Self-check on an antibody Fv against a bacterial HicA family toxin

The starting design is an antibody Fv, a heavy chain (HC) paired with a light chain (LC), aimed at a HicA family toxin from a bacterial type II toxin-antitoxin system. Every structure and every outcome below is computed by a prediction model; no assay has measured any of it.

Target sequence: MKSLSSREVIKMLEADGWVHVRTKGDHHQYKHPTKPGRVTVAHPVKDIPPKTLRSIYRQAGWNWDERK
Starting design: VH: EVQLVESGGSVVQPGRALRLSCAASGISIGSNPAYWVRQAPGKGLEWLGYITSIGGRTYYADSVKGRFTISRDNSKNTLYLQMNSLRIEDTAVYYCAKVVASGGDDGEWDIVWGQGTTVTVSS VL: QSVLTQPRSVSGSPGQSVTISCTGTSSDIGGFDNVSWYQQHPGKAPKFMIYDVSERASGVPDRFSGSKSGNTASLIISGLQAEDEADYYCSSAANPHGRVFGGGTQLTVL

Co-folded model of the target and the binder:
Amino acid sequence: MKSLSSREVIKMLEADGWVHVRTKGDHHQYKHPTKPGRVTVAHPVKDIPPKTLRSIYRQAGWNWDERK
Amino acid sequence: EVQLVESGGSVVQPGRALRLSCAASGISIGSNPAYWVRQAPGKGLEWLGYITSIGGRTYYADSVKGRFTISRDNSKNTLYLQMNSLRIEDTAVYYCAKVVASGGDDGEWDIVWGQGTTVTVSS
Amino acid sequence: QSVLTQPRSVSGSPGQSVTISCTGTSSDIGGFDNVSWYQQHPGKAPKFMIYDVSERASGVPDRFSGSKSGNTASLIISGLQAEDEADYYCSSAANPHGRVFGGGTQLTVL
């Protein structure tokens, strides 16, 4: 399974309309103008662990089974 | 200071096209999403759509999908609304709006609005 | 018509409190914690007041507050002042990339 960097995930978030609203330490929080909740991404991370990446997909409302 | 200034509103006949502009200052038009919203005379606000920061993805309300196109030109720091096949019911004040966030500890965000530009569609 | 229902008008006297309701469905207000409130004075652009149901935008006085219960969001304005006389709009997320507005409420301060 191909891993993603935090830089790649942040670009995906921004392309989907998520807005960087807060930084605390290495944790970057994103909110969306029309989607609920928030997404938290630790940055920088070269290879995001699979469980963490799945959590990011869930927070962002992305389909985990369609990643690749 | 962040400011948005709309322009291009005019009186046009049904079936015609018109392009509105939204010039930004104090922030890059390419950062964070930007919106178009309209308000018909004596009526409420209607969200029309937005464009995202990266990739420039656009999303539209059903009422304008297929007729209106949102775009931007980062070199001119300007957001556009191309309106085709205009109808009498498109008569409104058109606002652009922009999400602004510090990205700092406070987690605050804001939506800055322009003052609007008036489009009148009449036969 | 708008998807979200607001009373056409409300009124109150200086120093009193008013509540403006905003009723939708489980597909918008009930299903999302992404409710906003905007204030609009005559001839002016809307001003962003409340977001995420209850969070005040920068510079908004704490006499403005928001809440929701079920499919109904509320804007509460306490300690009414003359400058609060305006139209008020609620807005909610309605799907992944769409928003809806309420029809607006005219607040009169008597």
């Amino acid at each position: 399974m191909k891993s993603l960097s935090s830089r790649e995930v942040i670009k995906m978030l921004e392309a989907d309309g998520w807005v960087h609203v807060r930084t605390k330490g290495d944790h970057h929080q994103y909110k969306h103008p029309t989607k609920p909740g928030r997404v938290t991404v630790a940055h920088p991370v070269k290879d995001i662990p699979p469980k963490t990446l799945r959590s990011i997909y869930r927070q962002a409302g992305w389909n985990w089974d369609e990643r690749k | 200071e962040v400011q948005l200034v709309e322009s291009g509103g005019s009186v046009v006949q049904p079936g015609r096209a018109l392009r509105l502009s939204c010039a930004a200052s104090g922030i890059s038009i390419g950062s964070n999403p930007a919106y178009w919203v309209r308000q018909a005379p004596g009526k409420g606000l209607e969200w029309l759509g937005y464009i995202t920061s990266i990739g420039g993805r656009t999303y539209y309300a059903d009422s304008v999908k297929g007729r209106f196109t949102i775009s931007r030109d980062n070199s001119k720091n300007t957001l556009y609304l191309q309106m085709n096949s205009l109808r009498i019911e498109d008569t409104a004040v058109y606002y652009c709006a922009k999400v602004v966030a510090s990205g700092g500890d406070d987690g605050e965000w804001d939506i800055v609005w322009g003052q609007g530009t008036t489009v009148t569609v009449s036969s | 018509q708008s998807v979200l229902t607001q009373p056409r008008s409300v009124s109150g006297s200086p120093g009193q409190s008013v509540t403006i309701s905003c009723t939708g469905t489980s597909s918008d207000i009930g299903g999302f914690d992404n409710v906003s409130w905007y204030q609009q004075h005559p001839g002016k652009a809307p001003k962003f007041m409340i977001y995420d149901v209850s969070e005040r935008a920068s510079g908004v006085p704490d006499r403005f507050s928001g809440s929701k219960s079920g499919n109904t969001a509320s804007l509460i304005i306490s300690g009414l002042q003359a400058e609060d006389e305006a139209d008020y709009y609620c807005s909610s997320a309605a799907n992944p990339h769409g928003r809806v507005f309420g029809g607006g409420t005219q607040l009169t301060v008597l």

Residues are numbered sequentially along each chain shown. The heavy chain covers most of the site. HC Asn32, Pro33 and Val99 lie against target Val19, and HC Trp109 spans target Val19, Val21, Lys31 and His32. The side chains of HC Thr52 and Ser53 hydrogen-bond to the backbone of target Ala15 and Glu14, beside HC Ile54. HC Gly103 and Gly104 pair backbone to backbone with target Thr23. The light chain holds the loop around target Pro33 and Thr34, and LC Asp52 forms a salt bridge with target Lys31. In each round, swaps are made on the parent sequence, meaning the best design so far.

Round 1. HC Pro33 to Glu, in CDR-H1, and HC Val99 to Met, in CDR-H3, go in together. Does the parent sequence gain or lose?

Prediction: binding is far weaker, and the parent sequence stays as it was. Pro33 touches target Gly17, Val19 and Pro33, while Val99 rests on target Val19. The model gives no trustworthy pose for the pair, so the new contacts can't be read. A likely reason is that Glu brings charge to a largely nonpolar patch, but the swaps aren't separated.

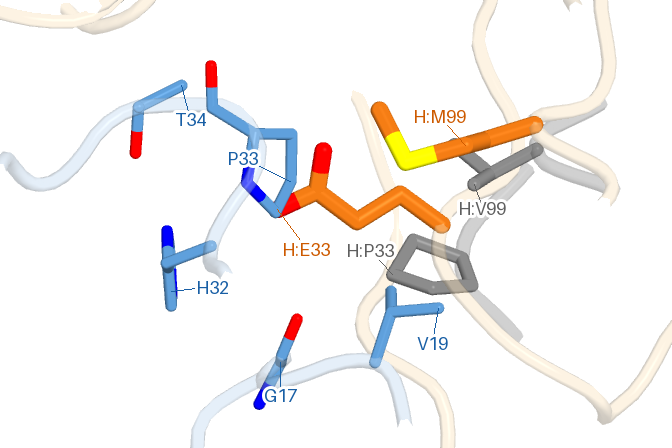
Close-up of HC Pro33 to Glu and HC Val99 to Met laid onto the earlier pose, old side chains gray, new ones orange, and target Gly17, Val19, His32, Pro33 and Thr34 blue. These views use one predicted model apiece and draw its polar contacts as dashes; the text goes by what most predictions agree on, which may be fewer bonds.

Round 2. HC Thr52 to Ile changes one CDR-H2 residue. Is it favorable?

Prediction: it is computed to be unfavorable, and the swap is dropped. Thr52 uses its side chain to hydrogen-bond to the backbone of target Ala15, and it also touches target Gly17. Ile has no polar group to replace that bond, which probably accounts for some of the loss, though the variant's pose is too uncertain to check.

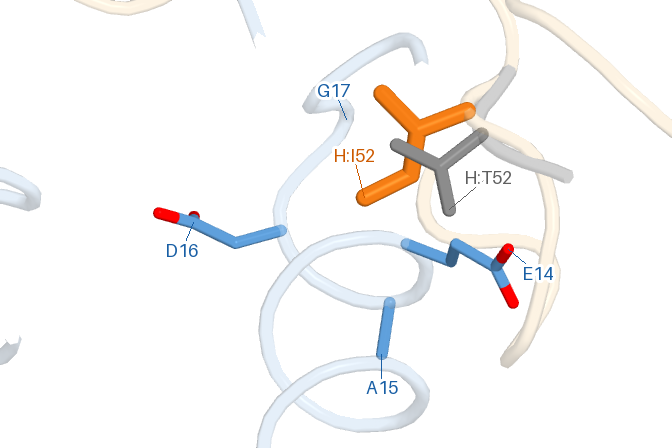
Close-up of HC Thr52 to Ile with target Glu14, Ala15, Asp16 and Gly17.

Round 3. HC Asp105 to Glu, in CDR-H3, is paired with LC Gly98 to Thr, in CDR-L3. Which way does the prediction move?

Prediction: the pair comes out ahead, and both swaps join the parent sequence. The contacts at the swapped positions hardly change: residue 105 keeps its backbone hydrogen bond to target Arg22, and residue 98 only grazes target Thr34. Elsewhere, HC Trp109 now reaches target Pro33 and LC Asp52 adds a salt bridge with target Arg38. Nothing shows which swap deserves the credit.

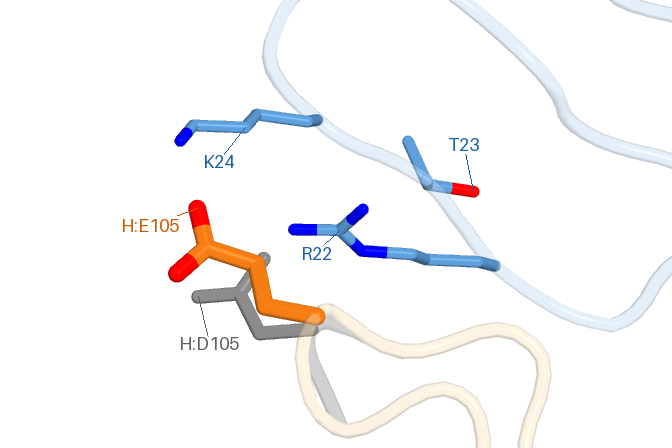
Close-up of HC Asp105 to Glu with target Arg22, Thr23 and Lys24.

Round 4. HC Ala34 to Ser, in CDR-H1, is combined with LC Pro96 to Glu, in CDR-L3. Better or worse than the parent sequence?

Prediction: binding is stronger, and both swaps are carried forward. HC residue 34 has no lasting target contact before or after. LC residue 96 goes from none to several: a salt bridge with target Lys35, contact along that side chain, and a backbone hydrogen bond to target Thr34. Opposite charges meeting at Lys35 plausibly help, although the two swaps were not tried apart.

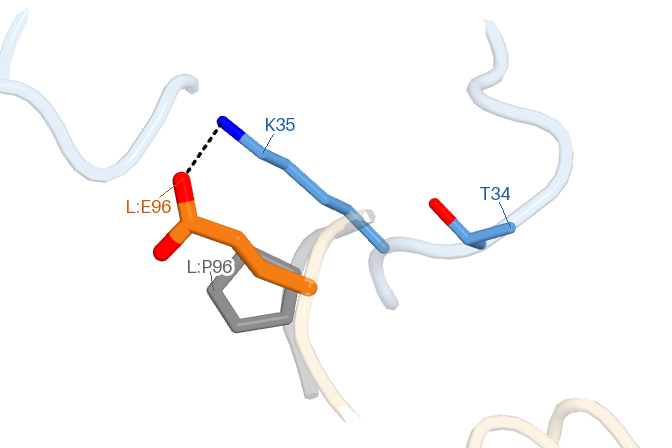
Close-up of LC Pro96 to Glu with target Thr34 and Lys35.

Round 5. HC Ile54 to Glu, in CDR-H2, arrives with LC Thr98 to Gln, in CDR-L3. What happens?

Prediction: the pair falls behind, and neither swap is kept. Ile54 lies against target Glu14 and Ala15; Glu54 sits close to target Glu14 with the same charge, a likely source of repulsion. LC residue 98 still makes only marginal contact with target Thr34. HC Tyr50 gains a hydrogen bond to that Thr34, but HC Gly103 loses its pairing with target Val21 and LC Glu96 loses some of its hold. The pair's loss can't be pinned on one swap.

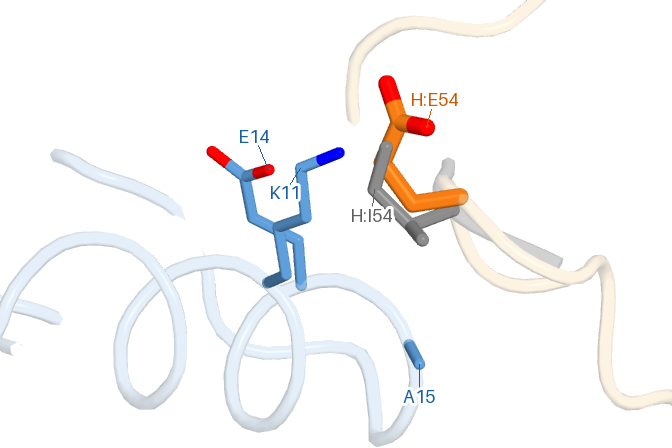
Close-up of HC Ile54 to Glu with target Lys11, Glu14 and Ala15.

Round 6. Suppose HC Ile54 becomes Phe and HC Gly103, in CDR-H3, becomes Pro. Does the parent sequence improve?

Prediction: binding is far weaker, and the parent sequence is unchanged. Phe54 still touches target Ala15 but no longer target Glu14. Pro103 touches target His20, Val21 and Arg22 and keeps its backbone bonds to target Thr23, yet the backbone pairing with target Val21 is gone. That lost pairing may matter, but the round doesn't separate it from the larger aromatic ring at 54.

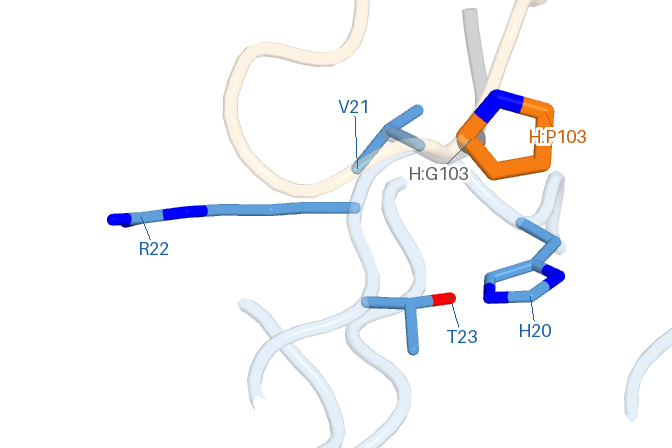
Close-up of HC Gly103 to Pro with target His20, Val21, Arg22 and Thr23.

Round 7. LC Arg99 to Met is a single swap in CDR-L3. Is losing the charge a gain or a cost?

Prediction: it comes out ahead, and Met99 enters the parent sequence. Arg99 hydrogen-bonds through its side chain to the backbone of target Pro33 and touches target Thr34; Met99 keeps only the Thr34 contact. Meanwhile LC His97 gains a hydrogen bond to target Asp16, and HC Tyr50 reaches target Pro33. One possible reason is that removing a positive charge suits a neighborhood that includes target Lys35.

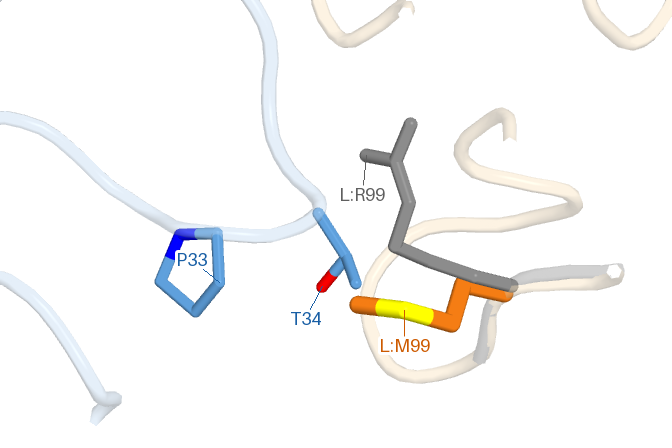
Close-up of LC Arg99 to Met with target Pro33 and Thr34.

Round 8. HC Gly103 to Glu is tested alone. Can this CDR-H3 position carry an acidic side chain?

Prediction: binding is far weaker, so Gly103 stays. Gly103 pairs through its backbone with target Val21 and Thr23, and Glu103 holds no lasting target contact. HC Gly104 also loses its pairing with target Thr23, and LC Asp52 loses its salt bridge with target Arg38. The bulk of a side chain probably disturbs the close backbone pairing.

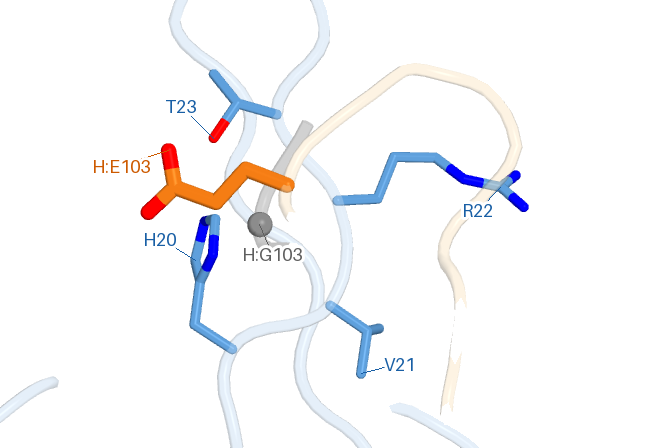
Close-up of HC Gly103 to Glu with target His20, Val21, Arg22 and Thr23.

Round 9. HC Tyr50 to His, in CDR-H2, and LC Glu96 to Arg, in CDR-L3, are made together. How does the prediction respond?

Prediction: the double swap is computed to be very unfavorable, and it is rejected. Tyr50 rests on target His32 and Pro33, whereas His50 has only a faint contact with target Thr34. Arg96 keeps the backbone bond to Thr34 and touches target Lys35 and Pro36, but the salt bridge with Lys35 is gone, and like charges now sit close together. LC His97 also loses target Asp16. The charge reversal is a plausible cause, not an isolated one.

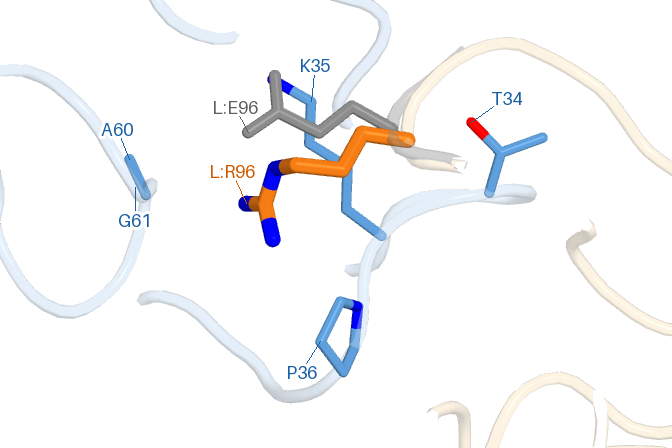
Close-up of LC Glu96 to Arg with target Thr34, Lys35, Pro36, Ala60 and Gly61.

Round 10. HC Ser53 to Thr, in CDR-H2, is joined by LC Asp52 to Asn, in CDR-L2. Are these near-lookalikes tolerated?

Prediction: binding is far weaker, and both are discarded. Ser53 hydrogen-bonds through its side chain to the backbone of target Glu14, while LC Asp52 forms salt bridges with target Lys31 and Arg38. Asn is neutral and cannot form those salt bridges, a likely part of the loss. The new pose isn't reliable, and the effect of Thr53 remains unknown.

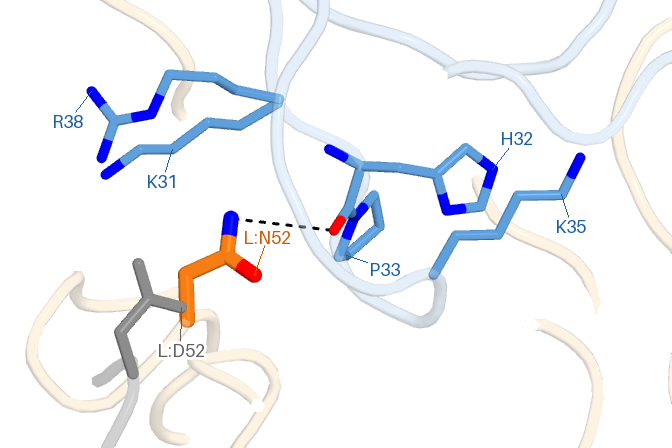
Close-up of LC Asp52 to Asn with target Lys31, His32, Pro33, Lys35 and Arg38.

Round 11. HC Arg57 to Gln, in CDR-H2, is combined with HC Gly103 to Leu. Ahead or behind?

Prediction: far behind, and the parent sequence stands. Arg57 forms a salt bridge with target Asp16; Gln57 instead hydrogen-bonds to the backbone of target Ala15. Leu103 has no lasting target contact, and the pairing at HC Gly104 disappears too. Both changes remove interactions, so the blame is shared, though side-chain bulk at 103 again goes with lost pairing.

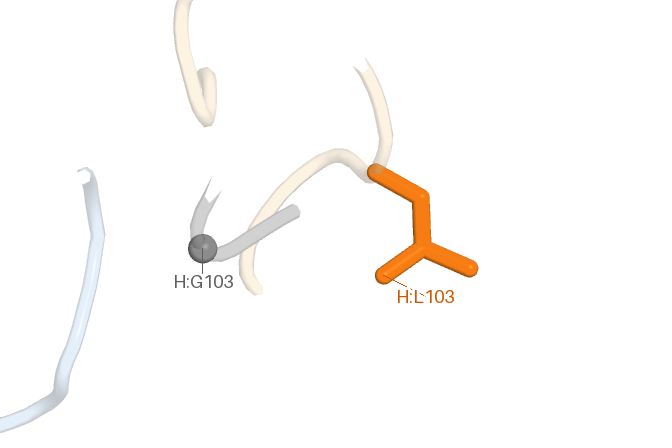
Close-up of HC Gly103 to Leu, with the old binder laid onto the new pose and no target residue close enough to be drawn.

Round 12. HC Gly103 to Ser is a much smaller change. Does small size rescue the position?

Prediction: no; binding is weaker, and Gly103 is retained. Ser103 loses the backbone pairing with target Val21 and Thr23, and HC Gly104 loses its own with Thr23. Even a small side chain seems to be too much here.

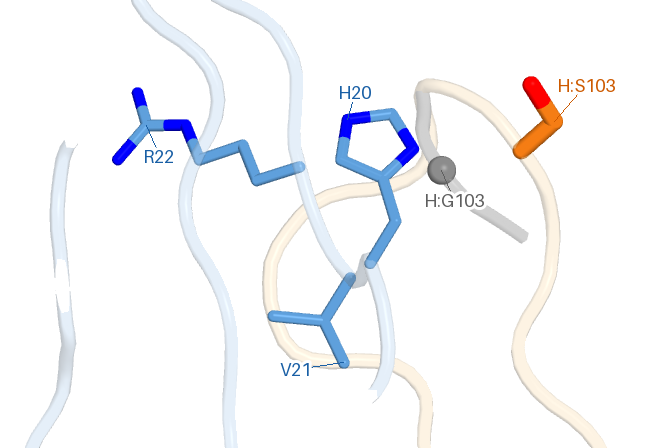
Close-up of HC Gly103 to Ser with target His20, Val21 and Arg22.

Round 13. HC Asn32 to Val, in CDR-H1, trades a polar side chain for a nonpolar one. Does it help beside target Val19?

Prediction: it is computed to be unfavorable, and Asn32 remains. Asn32 lies against Val19, but Val32 hardly reaches it. A nonpolar pair might sound attractive, yet the contact shrinks; the contacts don't explain why.

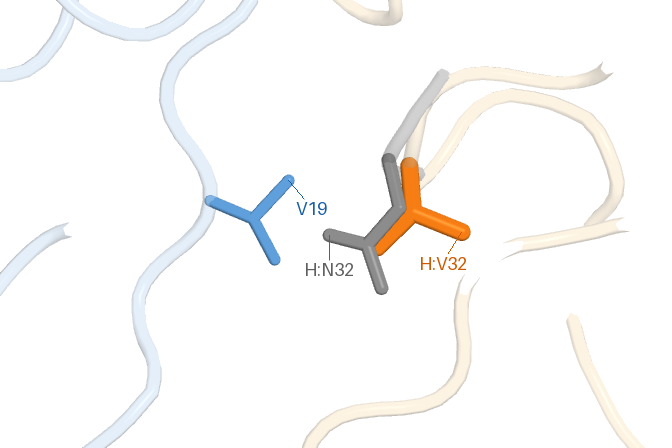
Close-up of HC Asn32 to Val with target Val19.

Round 14. LC Asn34 to Gln, in CDR-L1, is made with LC Asp52 to Asn. What follows?

Prediction: binding is far weaker, and neither swap is adopted. The Asn34 side chain hydrogen-bonds to the backbone of target His32, Pro33 and Lys35, and Asp52 again supplies the salt bridges with target Lys31 and Arg38. Losing the Asp52 charge likely hurts, but the lack of a dependable pose leaves the role of the longer Gln34 open.

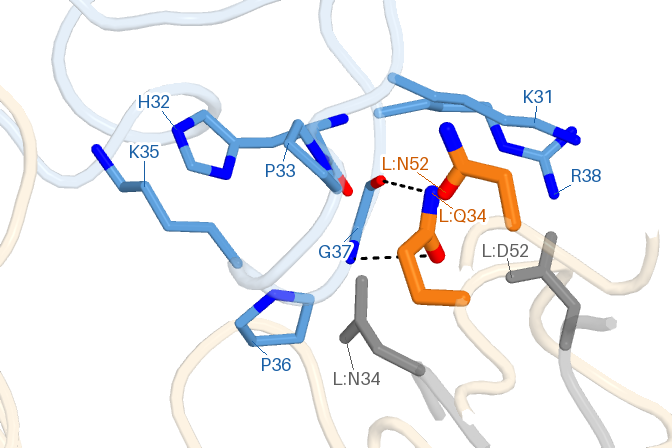
Close-up of LC Asn34 to Gln and LC Asp52 to Asn with target Lys31, His32, Pro33, Lys35, Pro36, Gly37 and Arg38.

Round 15. HC Gly104 to Arg places a large, charged side chain next to Gly103. Does the prediction shift?

Prediction: it is essentially level, so the swap is not carried forward. Arg104 keeps the backbone pairing with target Thr23 and shows no added target contact, which fits the flat result.

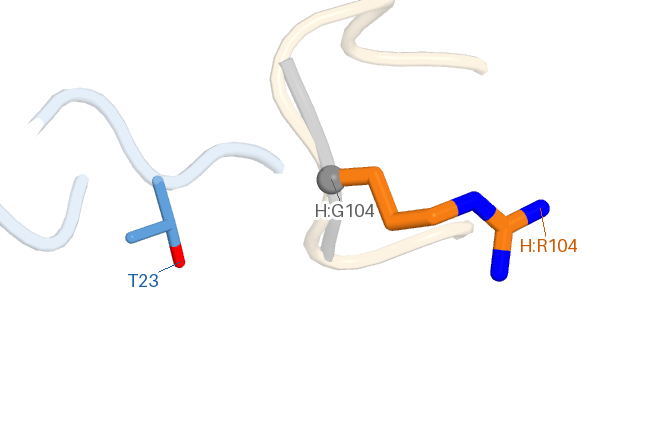
Close-up of HC Gly104 to Arg with target Thr23.

Round 16. HC Tyr35 to Thr, in CDR-H1, is combined with LC Glu96 to Ile. Does the parent sequence benefit?

Prediction: binding is far weaker, and the parent sequence is kept. Tyr35 rests on target Pro33, and Glu96 holds target Lys35 by a salt bridge. Thr lacks the aromatic ring and Ile lacks the charge, so both losses are plausible contributors. No reliable pose shows how they divide.

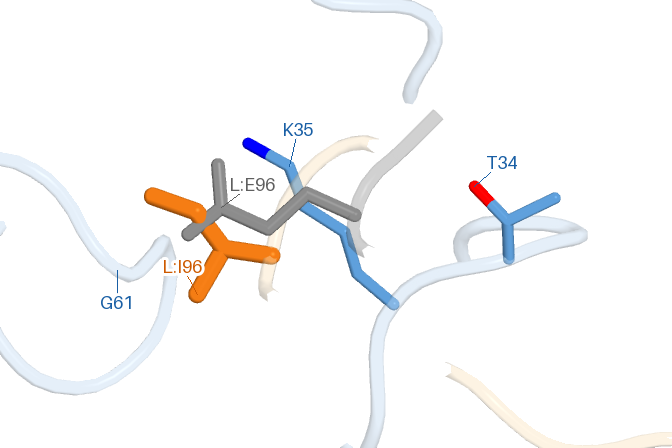
Close-up of LC Glu96 to Ile with target Thr34, Lys35 and Gly61.

The best design overall is the parent sequence set in Round 7. It carries HC Ala34 to Ser, HC Asp105 to Glu, LC Pro96 to Glu, LC Gly98 to Thr and LC Arg99 to Met, and its predicted binding is far stronger than the starting design's.

Final design: VH: EVQLVESGGSVVQPGRALRLSCAASGISIGSNPSYWVRQAPGKGLEWLGYITSIGGRTYYADSVKGRFTISRDNSKNTLYLQMNSLRIEDTAVYYCAKVVASGGEDGEWDIVWGQGTTVTVSS VL: QSVLTQPRSVSGSPGQSVTISCTGTSSDIGGFDNVSWYQQHPGKAPKFMIYDVSERASGVPDRFSGSKSGNTASLIISGLQAEDEADYYCSSAANEHTMVFGGGTQLTVL

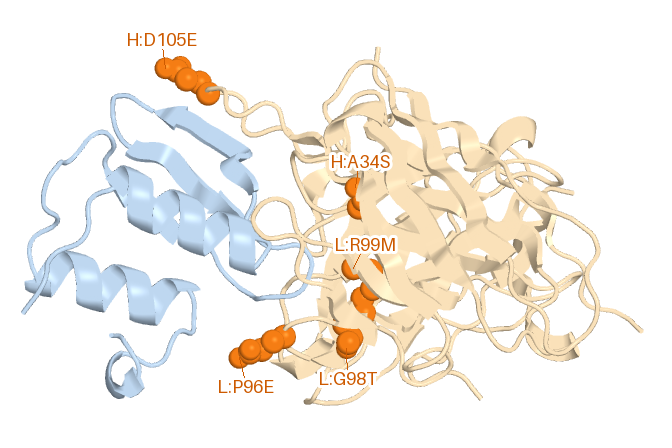
The whole final complex, target pale blue and binder pale orange, with side chains that differ from the start as orange spheres.

What does this target want from a binder? The predictions favor a CDR-H3 backbone that can pair with target Val21 and Thr23. Keep Gly at HC 103: every replacement tried there loses, two of them as single swaps. HC 104 is more forgiving, at least of Arg. Facing target Ala15, HC 52 favors Thr, whose side chain can hydrogen-bond, over Ile. Asn at HC 32 is preferred to Val.

The basic residues Lys31, Lys35 and Arg38 favor acidic partners, Asp at LC 52 and Glu at LC 96, though those positions were only tested alongside other swaps. At LC 99, neutral Met is favored over Arg. Near target Glu14 and Asp16, the model keeps nonpolar Ile at HC 54 and basic Arg at HC 57; avoiding an acid at 54 is sensible, but unproven alone. Around target Pro33, Tyr at HC 35 and 50 and Pro at HC 33 are the safer choices, with the same doubt about combined swaps.